A nanobody against an acyl carrier protein from Thermodesulfobacteriota

The surface covered by this nanobody lay mostly on helices near the two ends of the target's sequence, with a loop at one edge. It offered exposed hydrophobic side chains bordered by polar and charged ones. The target was an acyl carrier protein from Thermodesulfobacteriota, or possibly one domain of it. Every structure and outcome described here was computed, and none was checked by experiment.

Target sequence: MGTLQNIFNNSLDEWVIMENKIKALFADVLQISSDQINDRSTPYTIEAWDSLNHLNLIASFEEEFSIDIDPEEIPLMMVSYLQFKTYILNKLG

Starting nanobody: DVQLVESGGGLVHPGGSLRLSCAASGRTDDIDAVGWFRQAPGKDREFVAAIYWYVDLTYYADSVQGRFTISRDNDKNSVYLQMNSLKPEDTAVYYCAARVLDGSGNVNTYFDYWGRGTQVTVSS

Structure prediction before any mutation:
């Protein structure tokens, strides 16, 4: 993956590409459509988002984005898709 | 459903500074991000800067990096653009725009709601 500076140097399009990449990976790990995911989504509204799949999400995001997710934050990232996305974006920023 | 009102534009000499404000009202609970765009006469509208509503993550166009700073004040539902070291090529109408949850903008902007704009003129 290129650096965030390279991705966002000249284009709002690259900003949206990162957000779409996060949603696409999230959807892929849970084997659901990206259309089922929005910032208000929770494990209550997404049946596939259970404890096992949440750990699969963590592992997949650590690998894809080459980041180390703080163990203390893992339960907080399961509160909602907004919390999950925001943590990932903040870690990359 | 979201109304945006820009203010703070005006005339300034090269090297000067201006601070733009964007006040959001209406259904502000759904705002995900706010951005500034600008359009000079005869040119396409271009992205300037954006900030997420819920996290301190910002983005800038290369042409303004290091000179402009975007910020927000959640208590006032407002976003600001501090413009320093202004150049004649910064002359444009500046638009505030909001992206909302599940919103769809056109591919060029990705923002659902737009203000009417405020004129910034950098001239001797």
């Amino acid at each position: 993956m290129g650096t965030l500076q390279n991705i966002f140097n000249n284009s709002l399009d690259e900003w949206v590409i990162m957000e779409n990449k996060i949603k696409a990976l999230f959807a892929d790990v849970l084997q659901i459509s990206s259309d089922q995911i929005n910032d208000r989504s929770t494990p209550y509204t997404i049946e596939a988002w259970d404890s096992l799949n949440h750990l699969n999400l963590i592992a997949s995001f650590e690998e894809e984005f080459s980041i180390d997710i703080d163990p203390e934050e893992i339960p907080l990232m399961m509160v909602s898709y907004l919390q999950f996305k925001t943590y990932i974006l903040n870690k990359l920023g | 459903d979201v109304q945006l009102v820009e203010s703070g534009g005006g005339l300034v000499h090269p090297g000067g500074s201006l601070r733009l404000s964007c006040a959001a009202s209406g259904r502000t609970d759904d705002i995900d991000a706010v951005g500034w765009f600008r359009q000079a006469p005869g040119k396409d509208r271009e992205f300037v800067a954006a900030i997420y509503w819920y996290v301190d993550l910002t983005y800038y166009a290369d042409s303004v990096q290091g000179r402009f700073t975007i910020s927000r004040d959640n208590d006032k539902n407002s976003v600001y653009l501090q413009m320093n070291s202004l150049k004649p090529e910064d002359t444009a109408v500046y638009y505030c725009a909001a992206r909302v949850l599940d919103g769809s903008g056109n591919v060029n902007t990705y923002f659902d709601y737009w203000g009417r704009g405020t004129q910034v003129t950098v001239s001797s």

Residues are numbered sequentially along each chain, without an antibody numbering scheme. In the starting model, the binder's Ala33, Ala50, Tyr52, Tyr59 and Phe111 gathered around target Trp15, while its framework residues Phe37 and Phe47 covered target Leu12. Binder Asp30 and Arg99 formed salt bridges with target Arg40 and Glu19, respectively. In each round, a script mutated the best design so far, called the template. All mutations were in the binder.

Round 1. The Asp32Glu + Tyr59Ile variant was predicted to be a stronger binder than the starting template. In CDR1, Asp32 had sat near the target's acidic Glu19 and Asp39; the longer Glu32 packed against Asp39 and was no longer close to Glu19, perhaps easing repulsion. In CDR2, the smaller Ile59 kept the tyrosine's contact with target Trp15 but gave up Phe8. The pose shifted, and neither mutation could be credited alone. Both were carried forward.

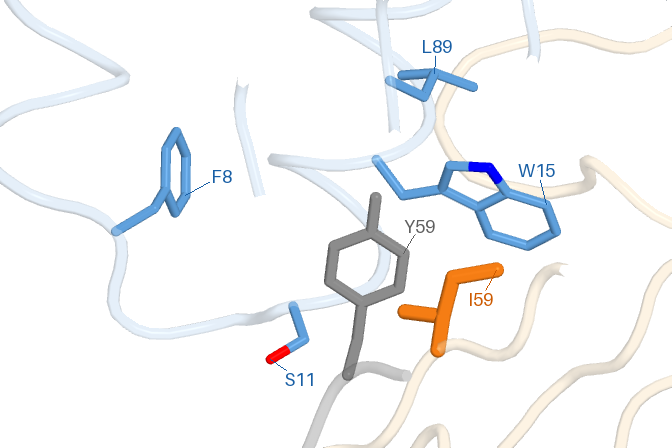
Tyr59Ile beside target Phe8, Ser11, Trp15 and Leu89, with the old side chain in gray, the new one in orange and target residues in blue. In every panel, a dashed line is a polar contact in that particular model; only those that persist from model to model count as bonds in the text.

Round 2. Predicted binding after Glu32Arg + Ile59Val deteriorated sharply. Arginine might have seemed a natural partner for target Asp39, but the variant could not be placed reliably on the target. The nearby target Arg40 may have opposed a positive charge, or the shorter valine may have covered Trp15 less well. The template was kept.

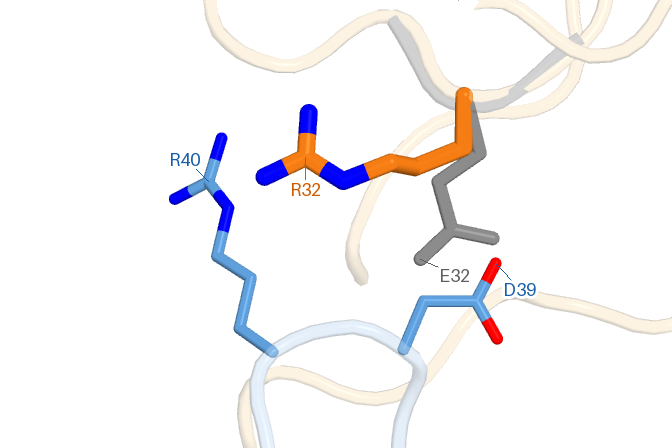
Glu32Arg near target Asp39 and Arg40, with the variant laid onto the template's pose.

Round 3. The modelled interaction benefited greatly from Val55Gln + Leu57Phe, both in CDR2. Gln55 packed against target Leu82 and Thr86, as valine had. Leu57 had touched only target Leu89, whereas Phe57 also reached Thr86 and Asn90, suggesting that a broad ring suited this helix face. Binder Tyr52 gained a hydrogen bond to target Lys85, although the salt bridge from binder Asp30 to Arg40 was lost. The pair entered the template.

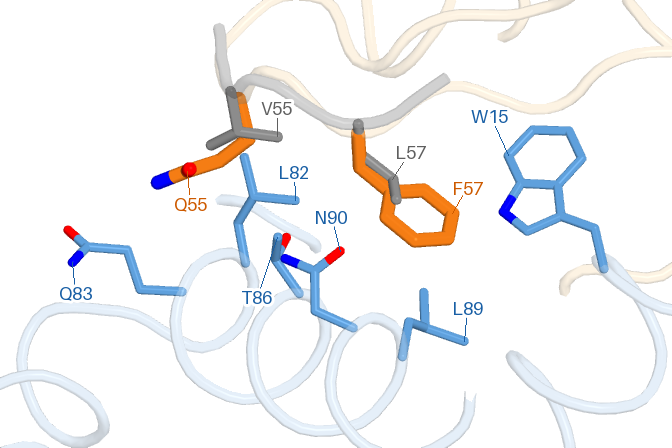
Leu57Phe and Val55Gln with target Trp15, Leu82, Gln83, Thr86, Leu89 and Asn90.

Round 4. The Glu32Tyr + Ile59Tyr variant was predicted to bind far more weakly than the template. Glu32 had rested on target Asp39, and Ile59 on Ser11 and Trp15, but no dependable pose emerged with tyrosines in their place. Tyr59 had been accommodated in the starting design, so a simple lack of room there was an incomplete explanation. Neither mutation was kept.

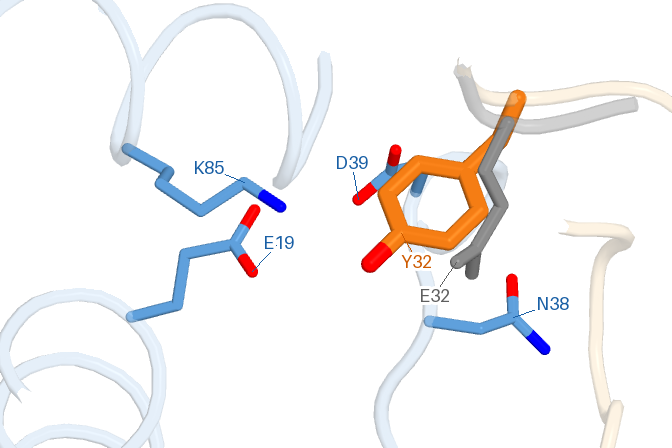
Glu32Tyr among target Glu19, Asn38, Asp39 and Lys85, with the variant superimposed on the template's pose.

Round 5. Computed binding after Asp30Glu + Phe111Trp deteriorated. Asp30 in CDR1 had only grazed target Arg40, and Glu30 found no lasting partner. In CDR3, Trp111 packed on target Trp15 as phenylalanine had, but binder Ala33 lost its own contact with that residue. The larger ring may have disturbed the packing around Trp15. The template stood.

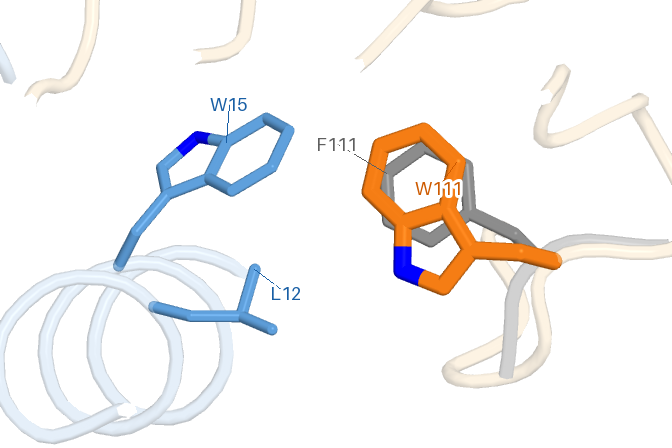
Phe111Trp next to target Leu12 and Trp15.

Round 6. The predicted interaction was essentially unaffected by Leu101Val + Asn108Asp, both in CDR3. Leu101 had packed on Asn38 and Arg40 in the target's loop, and the shorter valine made no steady contact. Position 108 did not engage the target consistently with either side chain. The leucine's contacts therefore seemed to contribute little, and the template was unchanged.

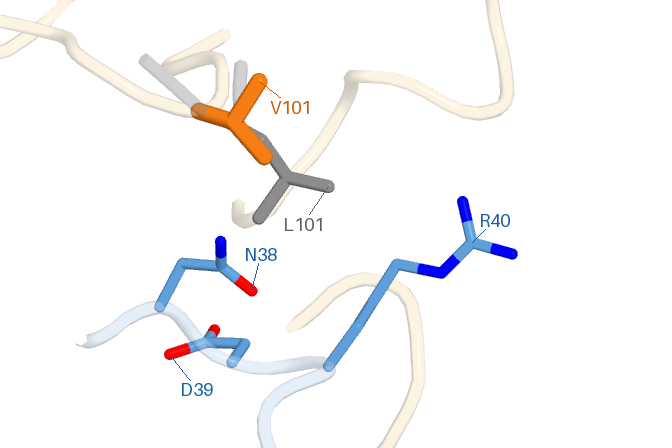
Leu101Val beside target Asn38, Asp39 and Arg40.

Round 7. The Tyr54Leu + Leu101Val variant was a stronger predicted binder than the template. Tyr54 in CDR2 had only brushed target Arg40 and Leu82, whereas Leu54 packed on Arg40, whose long side chain offers some nonpolar surface. Val101 touched target Asn38. As the pose shifted, binder Glu32 gained a hydrogen bond to the backbone of Asp39 and Gln55 gained one to Thr86, while binder Arg99 lost its salt bridge to Glu19. Round 6 pointed toward Leu54 as the more useful mutation, without isolating it. Both were carried forward.

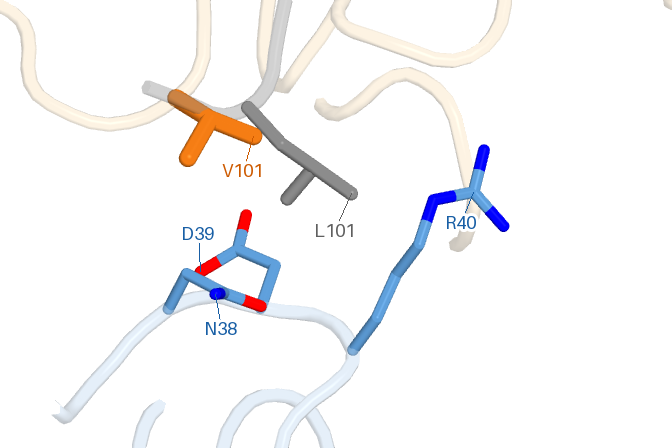
Leu101Val with target loop residues Asn38, Asp39 and Arg40.

Round 8. Modelled binding after Tyr52His + Gly105Asn deteriorated greatly. Tyr52 in CDR2 had hydrogen-bonded to target Trp15, Glu19 and Lys85, and packed against these as well as Leu82, Thr86 and Leu89. His52 retained only the packing on Trp15. In CDR3, Asn105 preserved the glycine's backbone hydrogen bond to target Asn20 and added packing there. The likelier cause was the lost bridge between the target's helices. The template was retained.

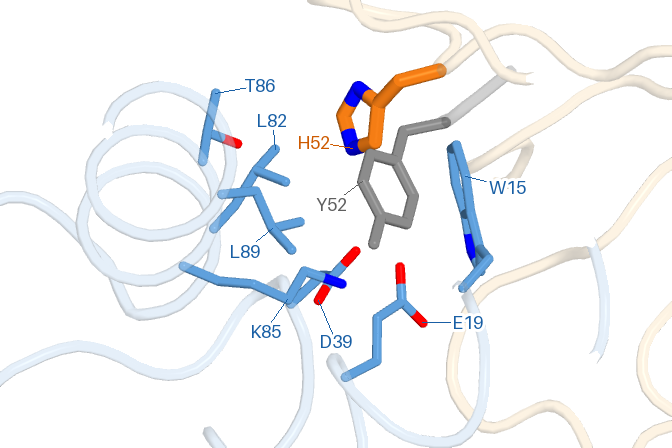
Tyr52His among target Trp15, Glu19, Asp39, Leu82, Lys85, Thr86 and Leu89.

Round 9. The computed interaction suffered severely with Asp29Thr + Tyr52Asp. In the template, the backbone of Asp29 in CDR1 had hydrogen-bonded to target Arg40, but the variant had no trustworthy pose in which to check that bond. Aspartate at 52 lacked the tyrosine's ring and reach, and could have brought a negative charge near target Glu19. Both mutations were dropped.

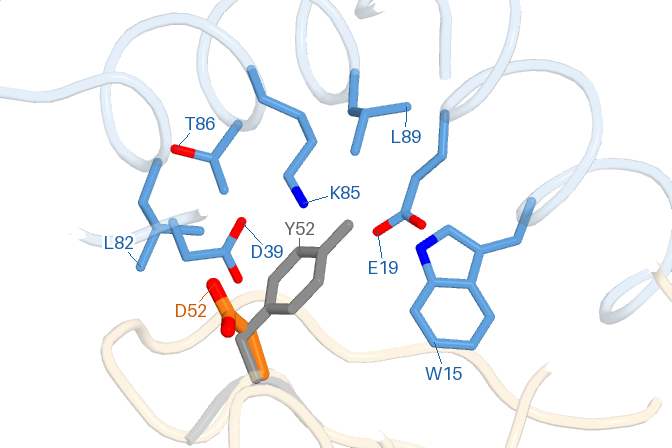
Tyr52Asp near target Trp15, Glu19, Lys85 and their neighbors, with the variant laid onto the template's pose.

Round 10. The Tyr52Leu + Gly105Thr variant was expected to be a much weaker binder than the template. Leu52 packed only on target Trp15 and could supply no side-chain hydrogen bonds. Thr105 kept the backbone bond to target Asn20 and added another, but the pose shifted, and binder Asp29 and Glu32 lost their bonds to the target's loop. Hydrophobicity at 52 was apparently not enough. The template stayed.

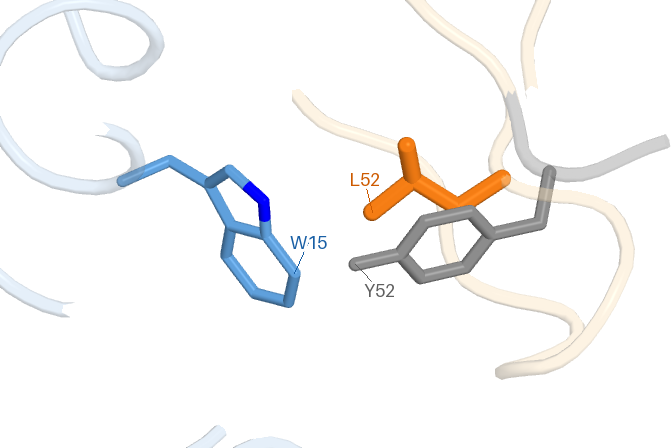
Tyr52Leu beside target Trp15, with the old binder laid onto the new pose.

Round 11. Predicted binding after Glu32Met + Tyr52Phe fell steeply. Phenylalanine lacks only the tyrosine's hydroxyl, yet Phe52 touched just target Trp15. In the shifted pose, Met32 lay against target Leu82, without the glutamate's bond to the Asp39 backbone. The hydroxyl may have anchored the ring between the helices, although the simultaneous loss of Glu32 clouded that inference. Neither mutation was adopted.

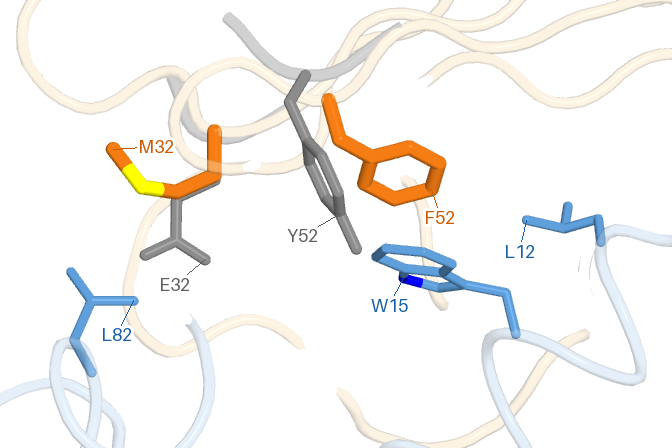
Tyr52Phe and Glu32Met with target Leu12, Trp15 and Leu82, the old binder superimposed on the new pose.

Round 12. The modelled interaction suffered greatly with Phe57Tyr + Phe111Pro. The nanobody took a different pose, in which Tyr57 met target Met18, Leu89 and Leu92, leaving Thr86 and Asn90. Pro111 touched target Leu12 as well as Trp15, but proline removed an aromatic ring and may have distorted the CDR3 backbone. With the whole binder rearranged, the cause could not be assigned. The template was kept.

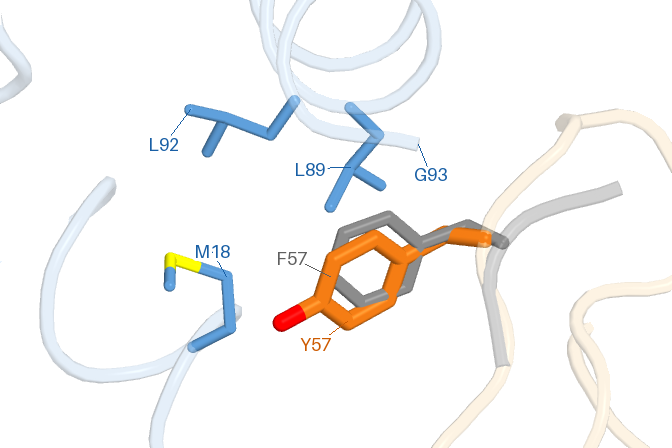
Phe57Tyr near target Met18, Leu89, Leu92 and Gly93, with the old binder laid onto the new pose.

Round 13. The Leu54Phe + Asp102Glu variant was predicted to bind more weakly than the template. Phe54 packed on target Arg40 as leucine had, though the pose shifted. In CDR3, Asp102 had only skimmed target Asp35, and Glu102 made no persistent contact. These contacts did not explain the decline, but together with round 7 it hinted that leucine fitted position 54 better than an aromatic ring. Leu54 and Asp102 remained.

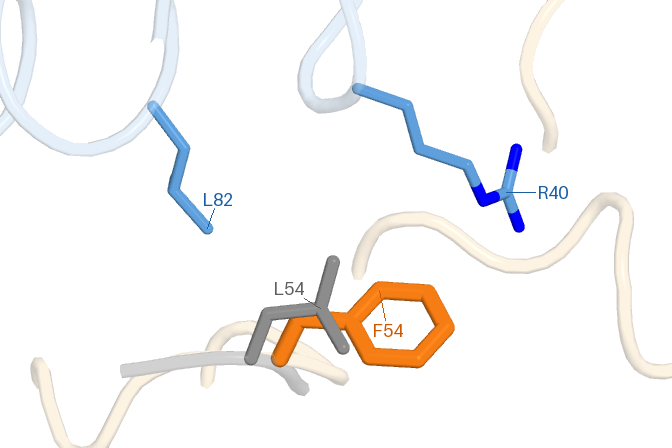
Leu54Phe beside target Arg40 and Leu82.

Round 14. Computed binding after Glu32Tyr + Phe57Leu deteriorated drastically, and the model gave no reliable placement. The mutations removed both the glutamate that bonded to the target's Asp39 backbone and the ring that covered Thr86, Leu89 and Asn90. Leu57 had been compatible with docking in earlier templates, whereas Tyr32 had also accompanied the loss of a pose in round 4, so suspicion fell more on the tyrosine. The template stood.

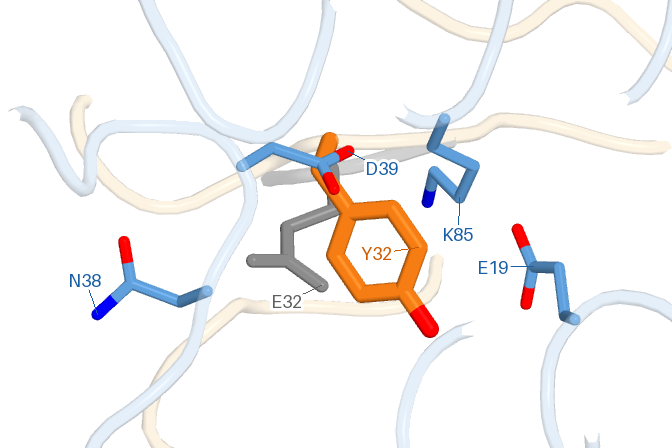
Glu32Tyr near target Glu19, Asn38, Asp39 and Lys85, with the variant placed on the template's pose.

Round 15. The predicted interaction suffered heavily with Tyr52Ile + Phe111Arg. Both original rings had packed on target Trp15, and without them no convincing pose was found. Isoleucine could not reproduce the tyrosine's hydrogen bonds, and arginine probably put a charge where nonpolar packing was preferred. Both were discarded.

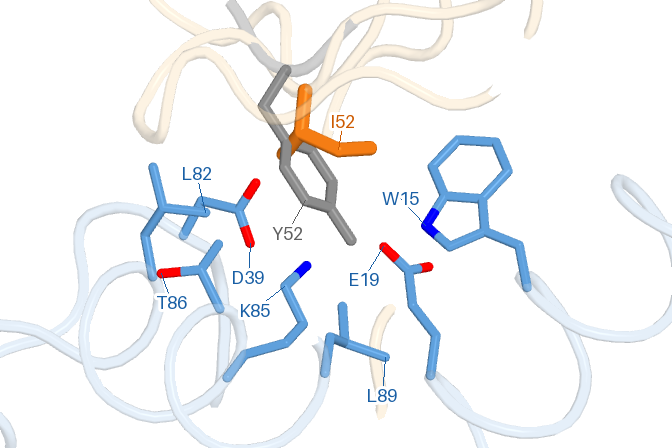
Tyr52Ile among target Trp15, Glu19, Lys85 and their neighbors, with the variant laid onto the template's pose.

Round 16. The Tyr52Val + Gly105Asn variant was a far weaker predicted binder than the template. Val52 reached only target Trp15, and in the shifted pose binder Asp29 and Glu32 let go of the target's loop. Asn105 added a hydrogen bond to target Asn20, but as in rounds 8 and 10, extra contact there did not appear to make up for the missing tyrosine. The template was unchanged.

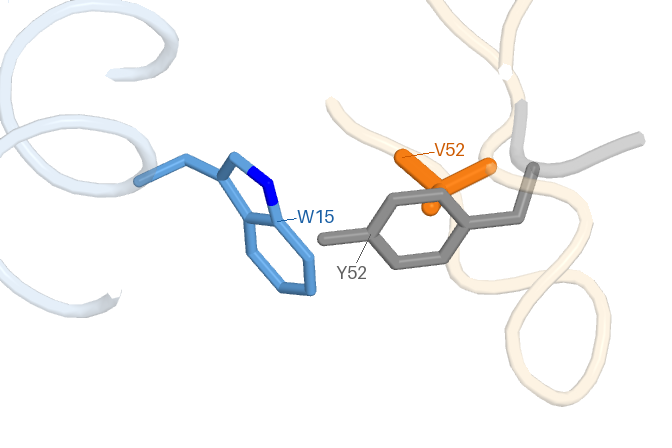
Tyr52Val beside target Trp15, with the old binder superimposed on the new pose.

Round 17. Modelled binding after Tyr52Val + Tyr110Trp deteriorated sharply. Tyr110 in CDR3 had packed on target Trp15, Val16 and Glu19 and hydrogen-bonded to Glu19, so this pair replaced both tyrosines bonded to that glutamate. Unlike the Val52 variant of round 16, this one had no credible pose, which suggested a further cost from Trp110. Neither mutation was kept.

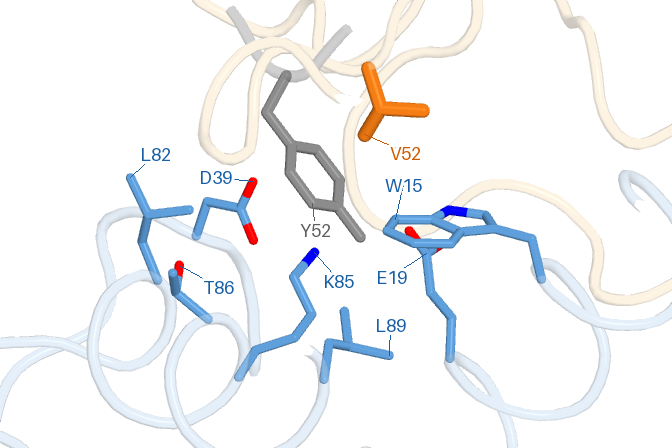
Tyr52Val with target Trp15, Glu19, Asp39, Leu82, Lys85, Thr86 and Leu89.

Round 18. The computed interaction suffered badly with Tyr52Ala + Trp53Phe, and the binder's position was left uncertain. Trp53 in CDR2 had made only glancing contact with target Arg40, whereas alanine stripped away nearly all of a side chain central to the interface. Position 52 was the more plausible cause, though Trp53 might have supported the loop's shape. The template stayed.

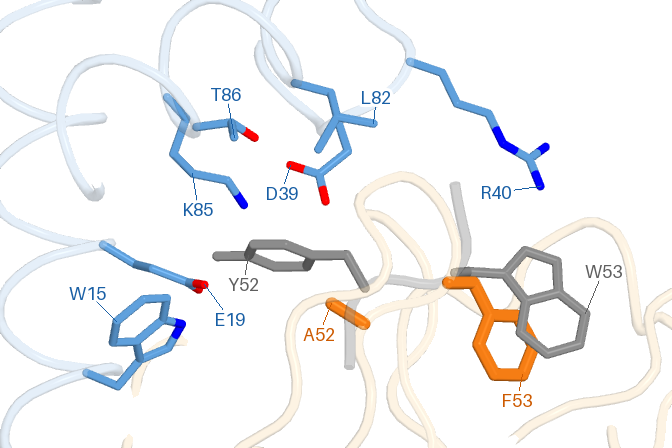
Tyr52Ala and Trp53Phe with target Trp15, Glu19, Asp39, Arg40, Leu82, Lys85 and Thr86.

Round 19. The Gln55Val + Ile59Tyr variant, which restored two starting residues, was predicted to bind much more weakly than the template. Val55 kept target Leu82 but lost the packing and hydrogen bond to Thr86, and Tyr59 kept Trp15 but lost Ser11. The pose shifted, breaking the contacts of binder Gly105 with Asn20 and Val107 with Leu12, although binder Arg99 regained its salt bridge to Glu19. This supported Gln55 and Ile59 as a pair, and both were retained.

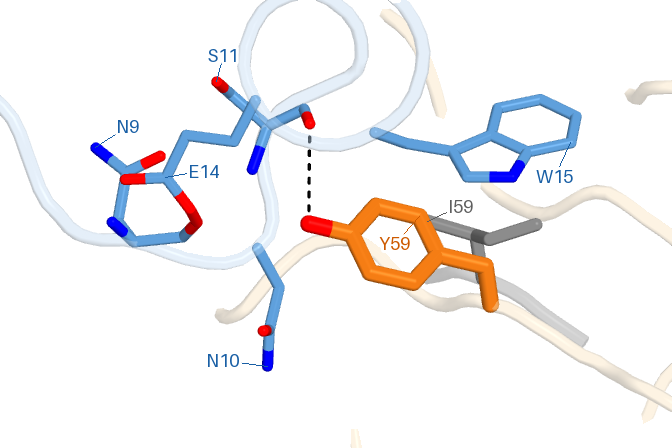
Ile59Tyr beside target Asn9, Asn10, Ser11, Glu14 and Trp15.

The best design overall was the template from round 7, carrying Asp32Glu + Tyr54Leu + Val55Gln + Leu57Phe + Tyr59Ile + Leu101Val. It was predicted to bind far better than the start, with a confidently modelled interface.

Final nanobody: DVQLVESGGGLVHPGGSLRLSCAASGRTDDIEAVGWFRQAPGKDREFVAAIYWLQDFTIYADSVQGRFTISRDNDKNSVYLQMNSLKPEDTAVYYCAARVVDGSGNVNTYFDYWGRGTQVTVSS

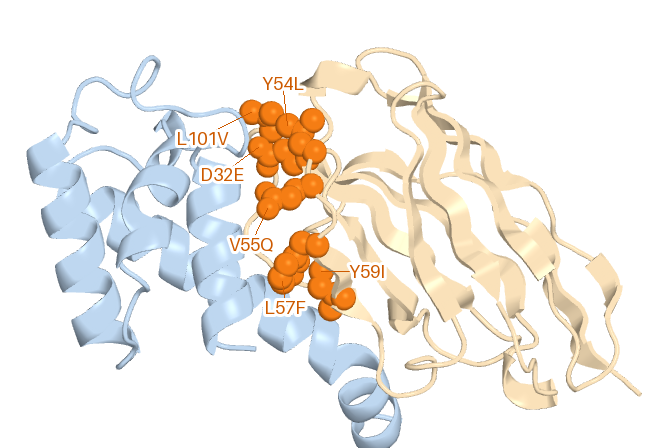
The whole final complex, with the target in pale blue, the binder in pale orange and side chains that differ from the start as orange spheres.

The predictions favored a binder that enclosed target Trp15, using small alanines at 33 and 50, Ile59, and aromatic rings at 52, 110 and 111, while Phe37, Phe47 and Val107 covered target Leu12. The strongest pattern concerned binder Tyr52, whose ring and hydroxyl linked Trp15 and Glu19 to the helix bearing Lys85. Every variant lacking it fared far worse, though each also carried a second mutation. Along that helix, the models preferred a hydrogen-bonding glutamine at 55 and a broad, nonpolar phenylalanine at 57. At the target's loop, they favored Glu32 bonding to the Asp39 backbone, despite the like charges, and Leu54 against Arg40.

The predictions argued against replacing Tyr52 or Phe111, putting arginine, tyrosine or methionine at 32, or placing aromatic rings at 54 and 59, with the caution that these mutations were all tested in pairs. Added contact with target Asn20 or a recovered salt bridge to Glu19 did not rescue predicted binding when the CDR2 contacts were weakened.